# Shaping a nanobody against a DUF3805 protein

The surface this nanobody covers lies where a helix meets a set of strands, mixing aliphatic and aromatic side chains with acidic ones. It belongs to a DUF3805 domain-containing protein from a Clostridiaceae bacterium. All structures and binding outcomes here come from computation, and none has been measured.

Target sequence: MVTFFSPDDEGFRSNVNILVDGGIGEHFTLDEYADLAIEELSSFIENFEQIDFDEFETDNWKGYYIIYTGTYSEYELAWAQVFFMENDNVYIITFASTIDKYEVYISDAEFIAENLVLE

Starting nanobody: QVQLVEYGGGSVQAGGYLRLSCVASGSLLLIQAIGWYRQAPGKERELVASITRVGLAEYADSVKGRFTISRDNAKNTVYLQMNSLKPEDTAVYYCAAELIIVPGYKYWGQGTQVTVSS

Residues are numbered sequentially along each chain, without an antibody numbering scheme. Each mutant is built on and compared with the template, the best design so far.

Initially, the nanobody's CDR1 loop lies against the target's helical Tyr33, Leu36, Ala37 and Glu40, while CDR2 supplies a salt bridge to target Asp21. CDR3 spans helix and strands, from target Leu41 and Phe44 to Asn17, Tyr72 and Trp79.

## Leu30Arg+Tyr107His

What happens with arginine in CDR1 and histidine in CDR3? Predicted affinity decreases, and the template stays. Binder Leu30 rests on target Tyr33, Leu36, Ala37 and Glu40, and Tyr107 on target Phe44. The mutant cannot be placed reliably. Arginine might pair with Glu40, but the mostly nonpolar surroundings may suit it poorly.

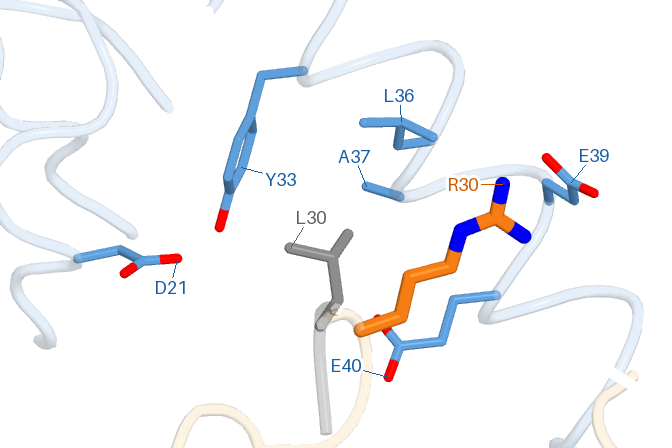
Leu30Arg near target Tyr33, Leu36, Ala37 and Glu40, with the old side chain gray, the new one orange and target residues blue. Each close-up shows one of several predicted models, with close polar atoms joined by dashes; the description keeps to bonds found in a majority of the models.

## Ile101Ser+Gly104Trp+Tyr107Asn

How does CDR3 respond to two polar residues and a tryptophan? The predicted loss is large, with no dependable pose. In the template, Ile101 packs against target Ala37 and Leu41, and its backbone hydrogen-bonds to target Gln81. Gly104 makes a backbone hydrogen bond to target Tyr72. Serine offers little packing surface and asparagine lacks Tyr107's ring, but any of the three mutations could be responsible.

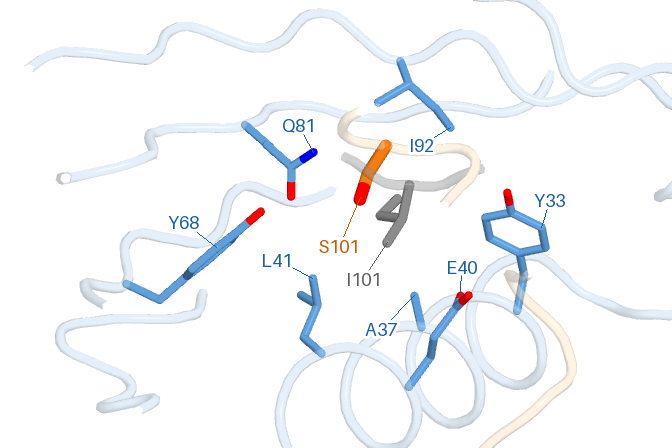
Ile101Ser among target Ala37, Glu40, Leu41 and Gln81.

## Leu99Gly+Tyr105Asn

Can two CDR3 side chains be made smaller? Predicted binding is sharply reduced. Binder Leu99 touches target Phe44, while Tyr105 lies against target Ile45 and Tyr72 and hydrogen-bonds to the backbone of Phe44 and Glu46. The mutant's position is uncertain, plausibly because so much nonpolar surface disappears at once.

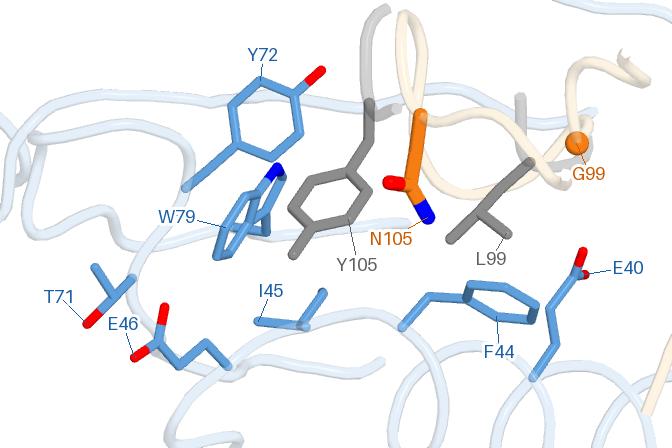
Leu99Gly+Tyr105Asn with target Phe44, Ile45, Glu46 and Tyr72.

## Gly104Trp

What does this CDR3 tryptophan do alone? It is strongly disfavored by the calculation, which finds no convincing pose. Gly104 meets target Tyr72 through its backbone, so the loop may need glycine's flexibility or lack room for a ring. This mutation could by itself account for the earlier triple mutant's predicted loss.

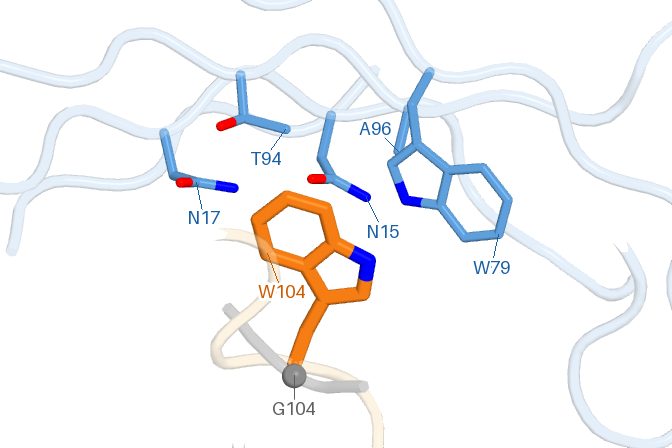
Gly104Trp near target Asn15, Asn17, Trp79 and Thr94.

## Leu56Ser+Ile100Tyr

How does serine in CDR2 combine with tyrosine in CDR3? Predicted affinity increases, and this mutant becomes the template. Binder position 56 has no consistent target contact before or after. Tyr100 keeps isoleucine's packing against target Asp21 and adds a hydrogen bond to the backbone of target Val20. Binder Ile31 and Leu99 also gain contacts with target Glu40 and Ile45, respectively. Tyrosine, able both to pack and to bond along a strand, is the likelier contributor, though it is not tested alone.

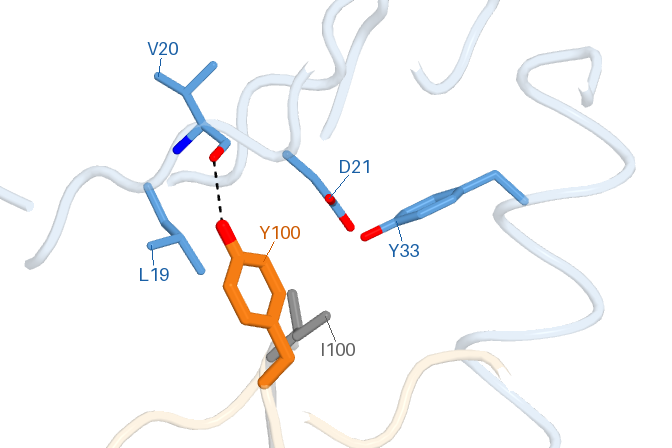
Ile100Tyr beside target Leu19, Val20, Asp21 and Tyr33.

## Leu29Ile+Leu30Phe+Tyr105Ile

What comes of reshaping side chains in both CDR1 and CDR3? Predicted binding is improved, and all three mutations are carried forward. Binder Ile29 reaches target Phe28 and Tyr33, where leucine made no lasting contact. Phe30 keeps target Tyr33, Leu36 and Ala37 and adds Glu40. Ile105 gives up tyrosine's hydrogen bonds and its contact with target Ile45, settling among target Phe44, Tyr72 and Trp79.

The pose also shifts. Binder Gln3 and Leu4 leave the helix, while Gln1, Val2 and Ser27 form hydrogen bonds to target Glu40. Better nonpolar fit may explain the gain, but no single mutation can be credited.

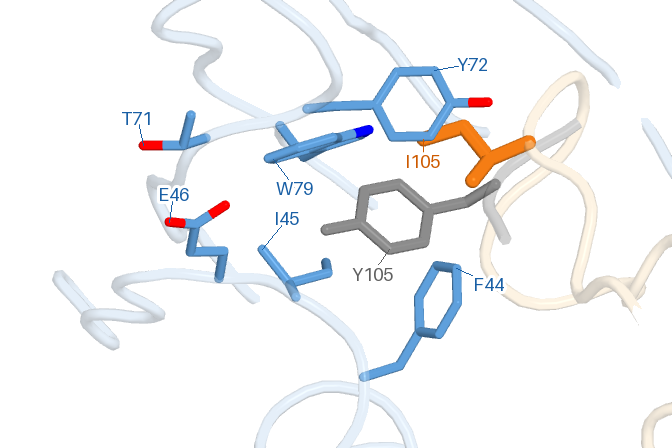
Tyr105Ile with target Phe44, Ile45, Tyr72 and Trp79.

## Val102Leu

Does one extra carbon in CDR3 matter? It brings a predicted gain, and Leu102 joins the template. Valine touches only target Leu41, whereas leucine also reaches Phe44, Ile45 and Trp79. The longer side chain appears to fill a hydrophobic space between helix and strand.

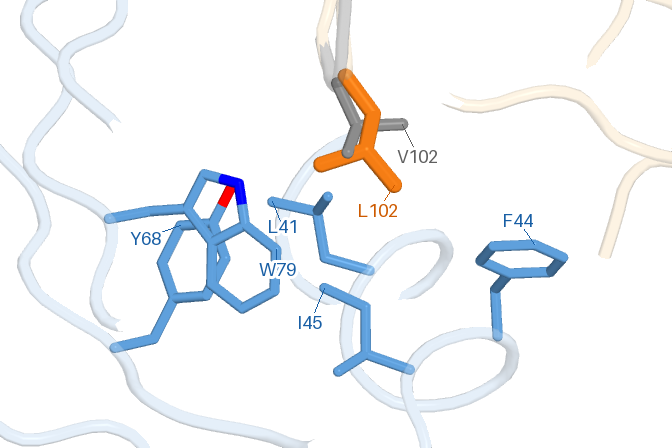
Val102Leu among target Leu41, Phe44, Ile45 and Trp79.

## Lys106Trp

What if this CDR3 lysine becomes aromatic? The mutant scores far below the template in predicted binding and has no trustworthy pose. Lys106 only grazes target Phe44 and Tyr72, so lost contacts do not explain the result. Tryptophan may instead disturb the loop's shape.

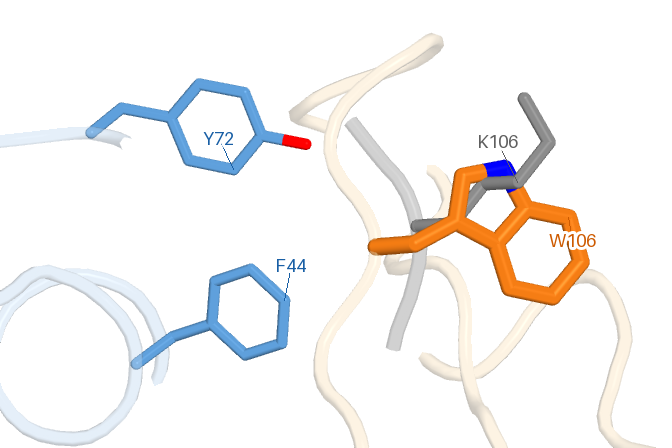
Lys106Trp beside target Phe44 and Tyr72.

## Tyr100Asn+Pro103His+Tyr107Phe

How does the nanobody fare with three ring-bearing CDR3 residues exchanged? Predicted affinity decreases steeply, leaving the pose unresolved. In the template, Tyr100 covers target Val20 and Asp21, and Pro103 sits on target Asn17, Leu19 and Thr94. Tyr107 packs against target Glu40 and Phe44 and hydrogen-bonds to Glu40. Phenylalanine cannot make that bond, asparagine covers less surface, and histidine lacks proline's rigidity, so each could contribute.

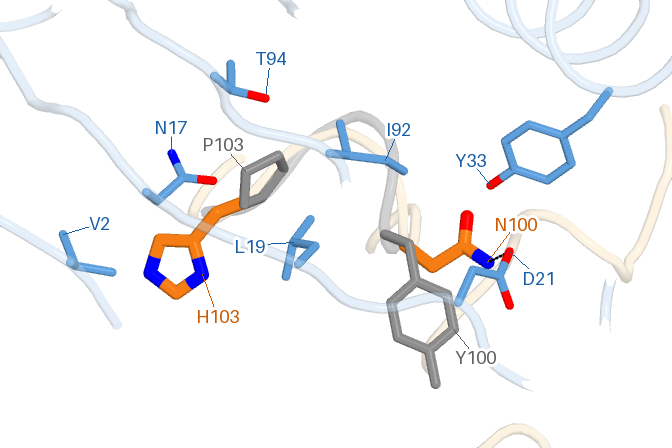
Tyr100Asn+Pro103His near target Asn17, Leu19, Asp21 and Thr94.

## Ile105Leu+Tyr107Glu

What follows when an isomer swap accompanies a new charge in CDR3? The calculation strongly disfavors the pair and cannot settle on a pose. Leucine branches differently from Ile105, which fits against target Phe44, Tyr72 and Trp79. Glutamate would put negative charge where Tyr107 bonds to target Glu40. Repulsion is the more obvious suspect, though the two effects are not separated.

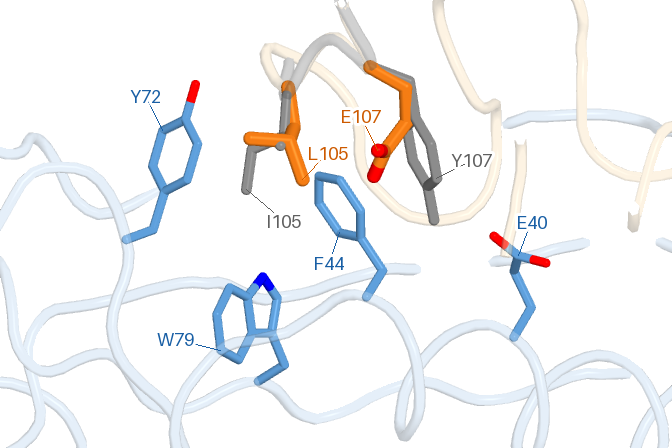
Ile105Leu+Tyr107Glu with target Glu40, Phe44, Tyr72 and Trp79.

## Ile34Met

Does a more flexible side chain in CDR1 make a difference? Predicted binding is essentially unchanged, and the template keeps Ile34. Neither residue holds a steady contact with the target, which fits the neutral result.

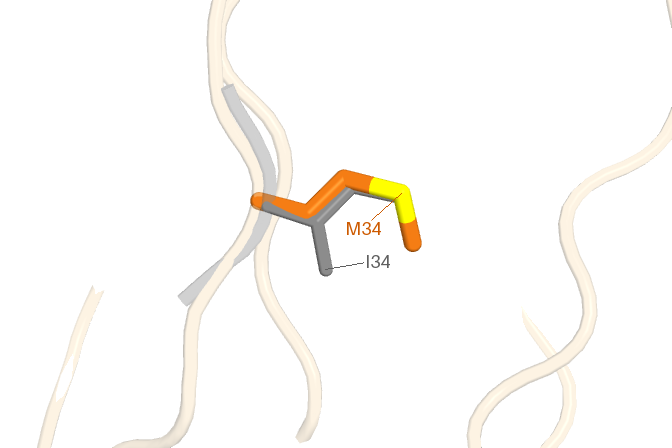
Ile34Met, with no target residue close enough to be drawn.

## Tyr100Ile+Pro103Thr+Tyr107Gly

What is the effect of restoring Ile100 alongside two other CDR3 mutations? There is a large predicted loss. Binder Ile100 trades target Val20 for Leu19 while keeping Asp21. Thr103 touches target Met1 and Leu19 and hydrogen-bonds to Asn17, but loses Thr94. Gly107 abandons target Glu40 and only brushes Phe44.

Binder Leu99 picks up Phe44, while Val2 and Ile29 lose their packing on Glu40 and Tyr33, respectively. The new contacts apparently cannot offset a thinner grip on the helix and a looser loop.

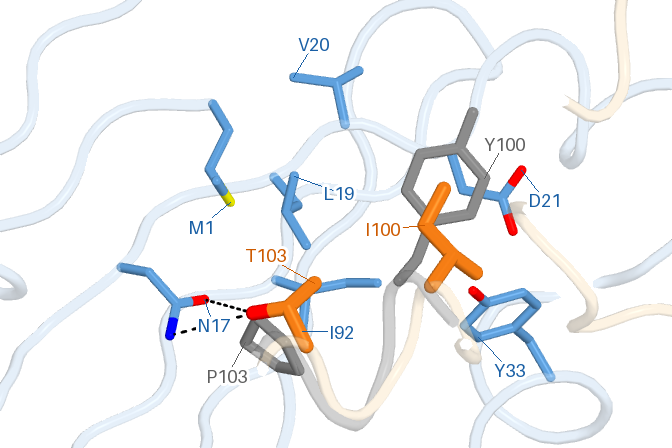
Tyr100Ile+Pro103Thr near target Met1, Asn17, Leu19, Val20 and Asp21.

## Arg53Leu+Pro103Ser

How do leucine in CDR2 and serine in CDR3 compare with the template? Predicted binding is greatly reduced, and no clear pose emerges. Leucine cannot reproduce Arg53's salt bridge to target Asp21. Serine is more polar and flexible than Pro103, which rests on the target's strands. Either change could matter.

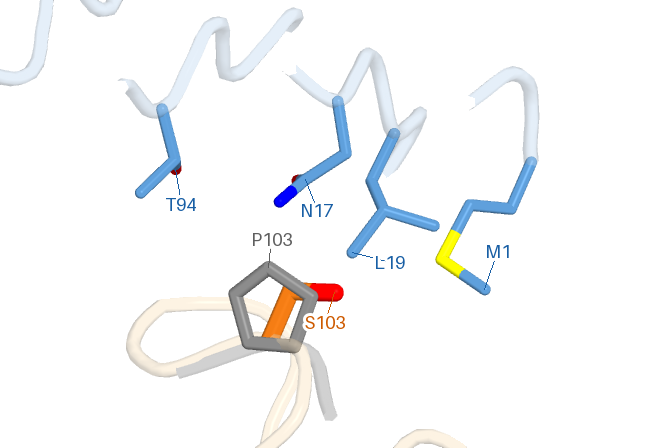
Pro103Ser with target Met1, Asn17, Leu19 and Thr94.

## Arg53Val+Ile101His

What about valine in CDR2 with histidine in CDR3? This mutant's predicted affinity falls far below the template's, and its placement is unreliable. The salt bridge to target Asp21 is again impossible. Histidine also brings a polar ring where Ile101 nestles against target Tyr33, Ala37, Glu40 and Leu41, a site that probably prefers an aliphatic group.

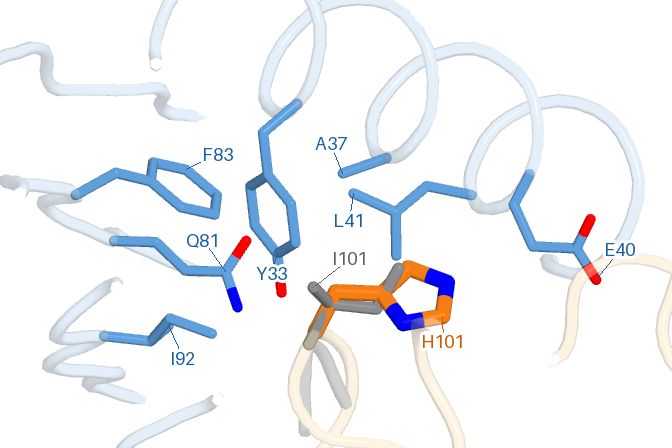
Ile101His among target Tyr33, Ala37, Glu40, Leu41 and Gln81.

## Phe30Asp+Tyr107Arg

What happens when CDR1 gains an acid and CDR3 a base? Predicted affinity decreases greatly. Binder Asp30 loses phenylalanine's contacts with target Tyr33, Leu36 and Ala37 and sits near the like charges of Asp21 and Glu40. Arg107 touches target Phe44 but forms no salt bridge to Glu40.

The pose shifts, and binder Gln1 and Val2 release Glu40. Binder Leu99, Tyr100 and Ile101 gain contacts with target Phe44, the Val20 backbone and Ile92, respectively, but repulsion and lost packing likely outweigh them.

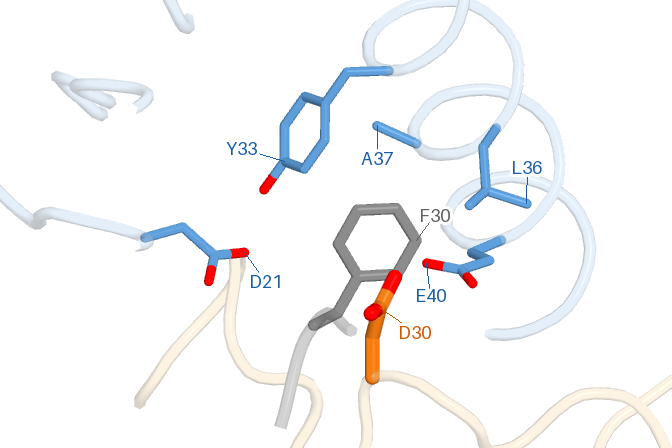
Phe30Asp near target Asp21, Tyr33, Leu36, Ala37 and Glu40.

## Gln32Arg

How does a positive charge at this CDR1 position fare? Predicted binding is about the same, so Gln32 stays. Glutamine skims target Met1 and Leu19. Arginine packs against Leu19 but finds no acidic partner, which may be why it adds nothing.

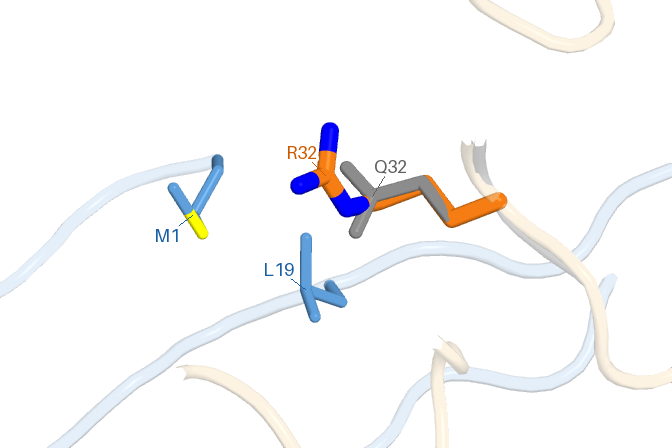
Gln32Arg beside target Met1 and Leu19.

## What this target wants

The best design carries Leu29Ile+Leu30Phe+Leu56Ser+Ile100Tyr+Val102Leu+Tyr105Ile. Its predicted affinity is far above that of the starting nanobody, and its interface is modelled with confidence.

Final nanobody: QVQLVEYGGGSVQAGGYLRLSCVASGSLIFIQAIGWYRQAPGKERELVASITRVGSAEYADSVKGRFTISRDNAKNTVYLQMNSLKPEDTAVYYCAAELYILPGIKYWGQGTQVTVSS

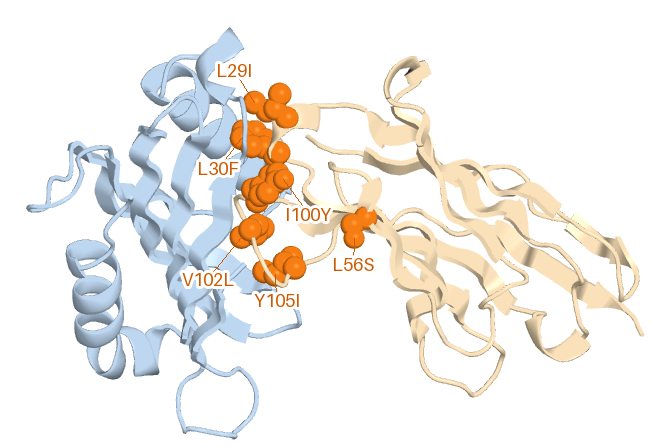
The final complex, with the target pale blue, the binder pale orange and side chains that differ from the start as orange spheres.

The predictions favor closely fitted nonpolar side chains along the target's helix and the neighboring aromatics. Binder Ile29, Phe30 and Ile101 gather around target Tyr33, while Leu102 and Ile105 meet target Phe44 and Trp79. Leu102 is the only gain traced to a single mutation. On the strands, the favored design places an aromatic Tyr100 over target Val20 and Asp21 and a compact Pro103 over Asn17, Leu19 and Thr94.

Polar partners complete the fit: binder Arg53 pairs with target Asp21, the Ile101 backbone bonds to target Gln81, and Tyr107 and the first two backbone positions bond to target Glu40. Every mutant replacing Arg53, Ile101, Pro103 or Tyr107 is disfavored, although each carries other mutations too.

The predictions argue most directly against tryptophan at binder positions 104 and 106. Combined mutants also suggest avoiding acids near target Asp21 and Glu40, and small or polar replacements for the side chains that pack on the helix.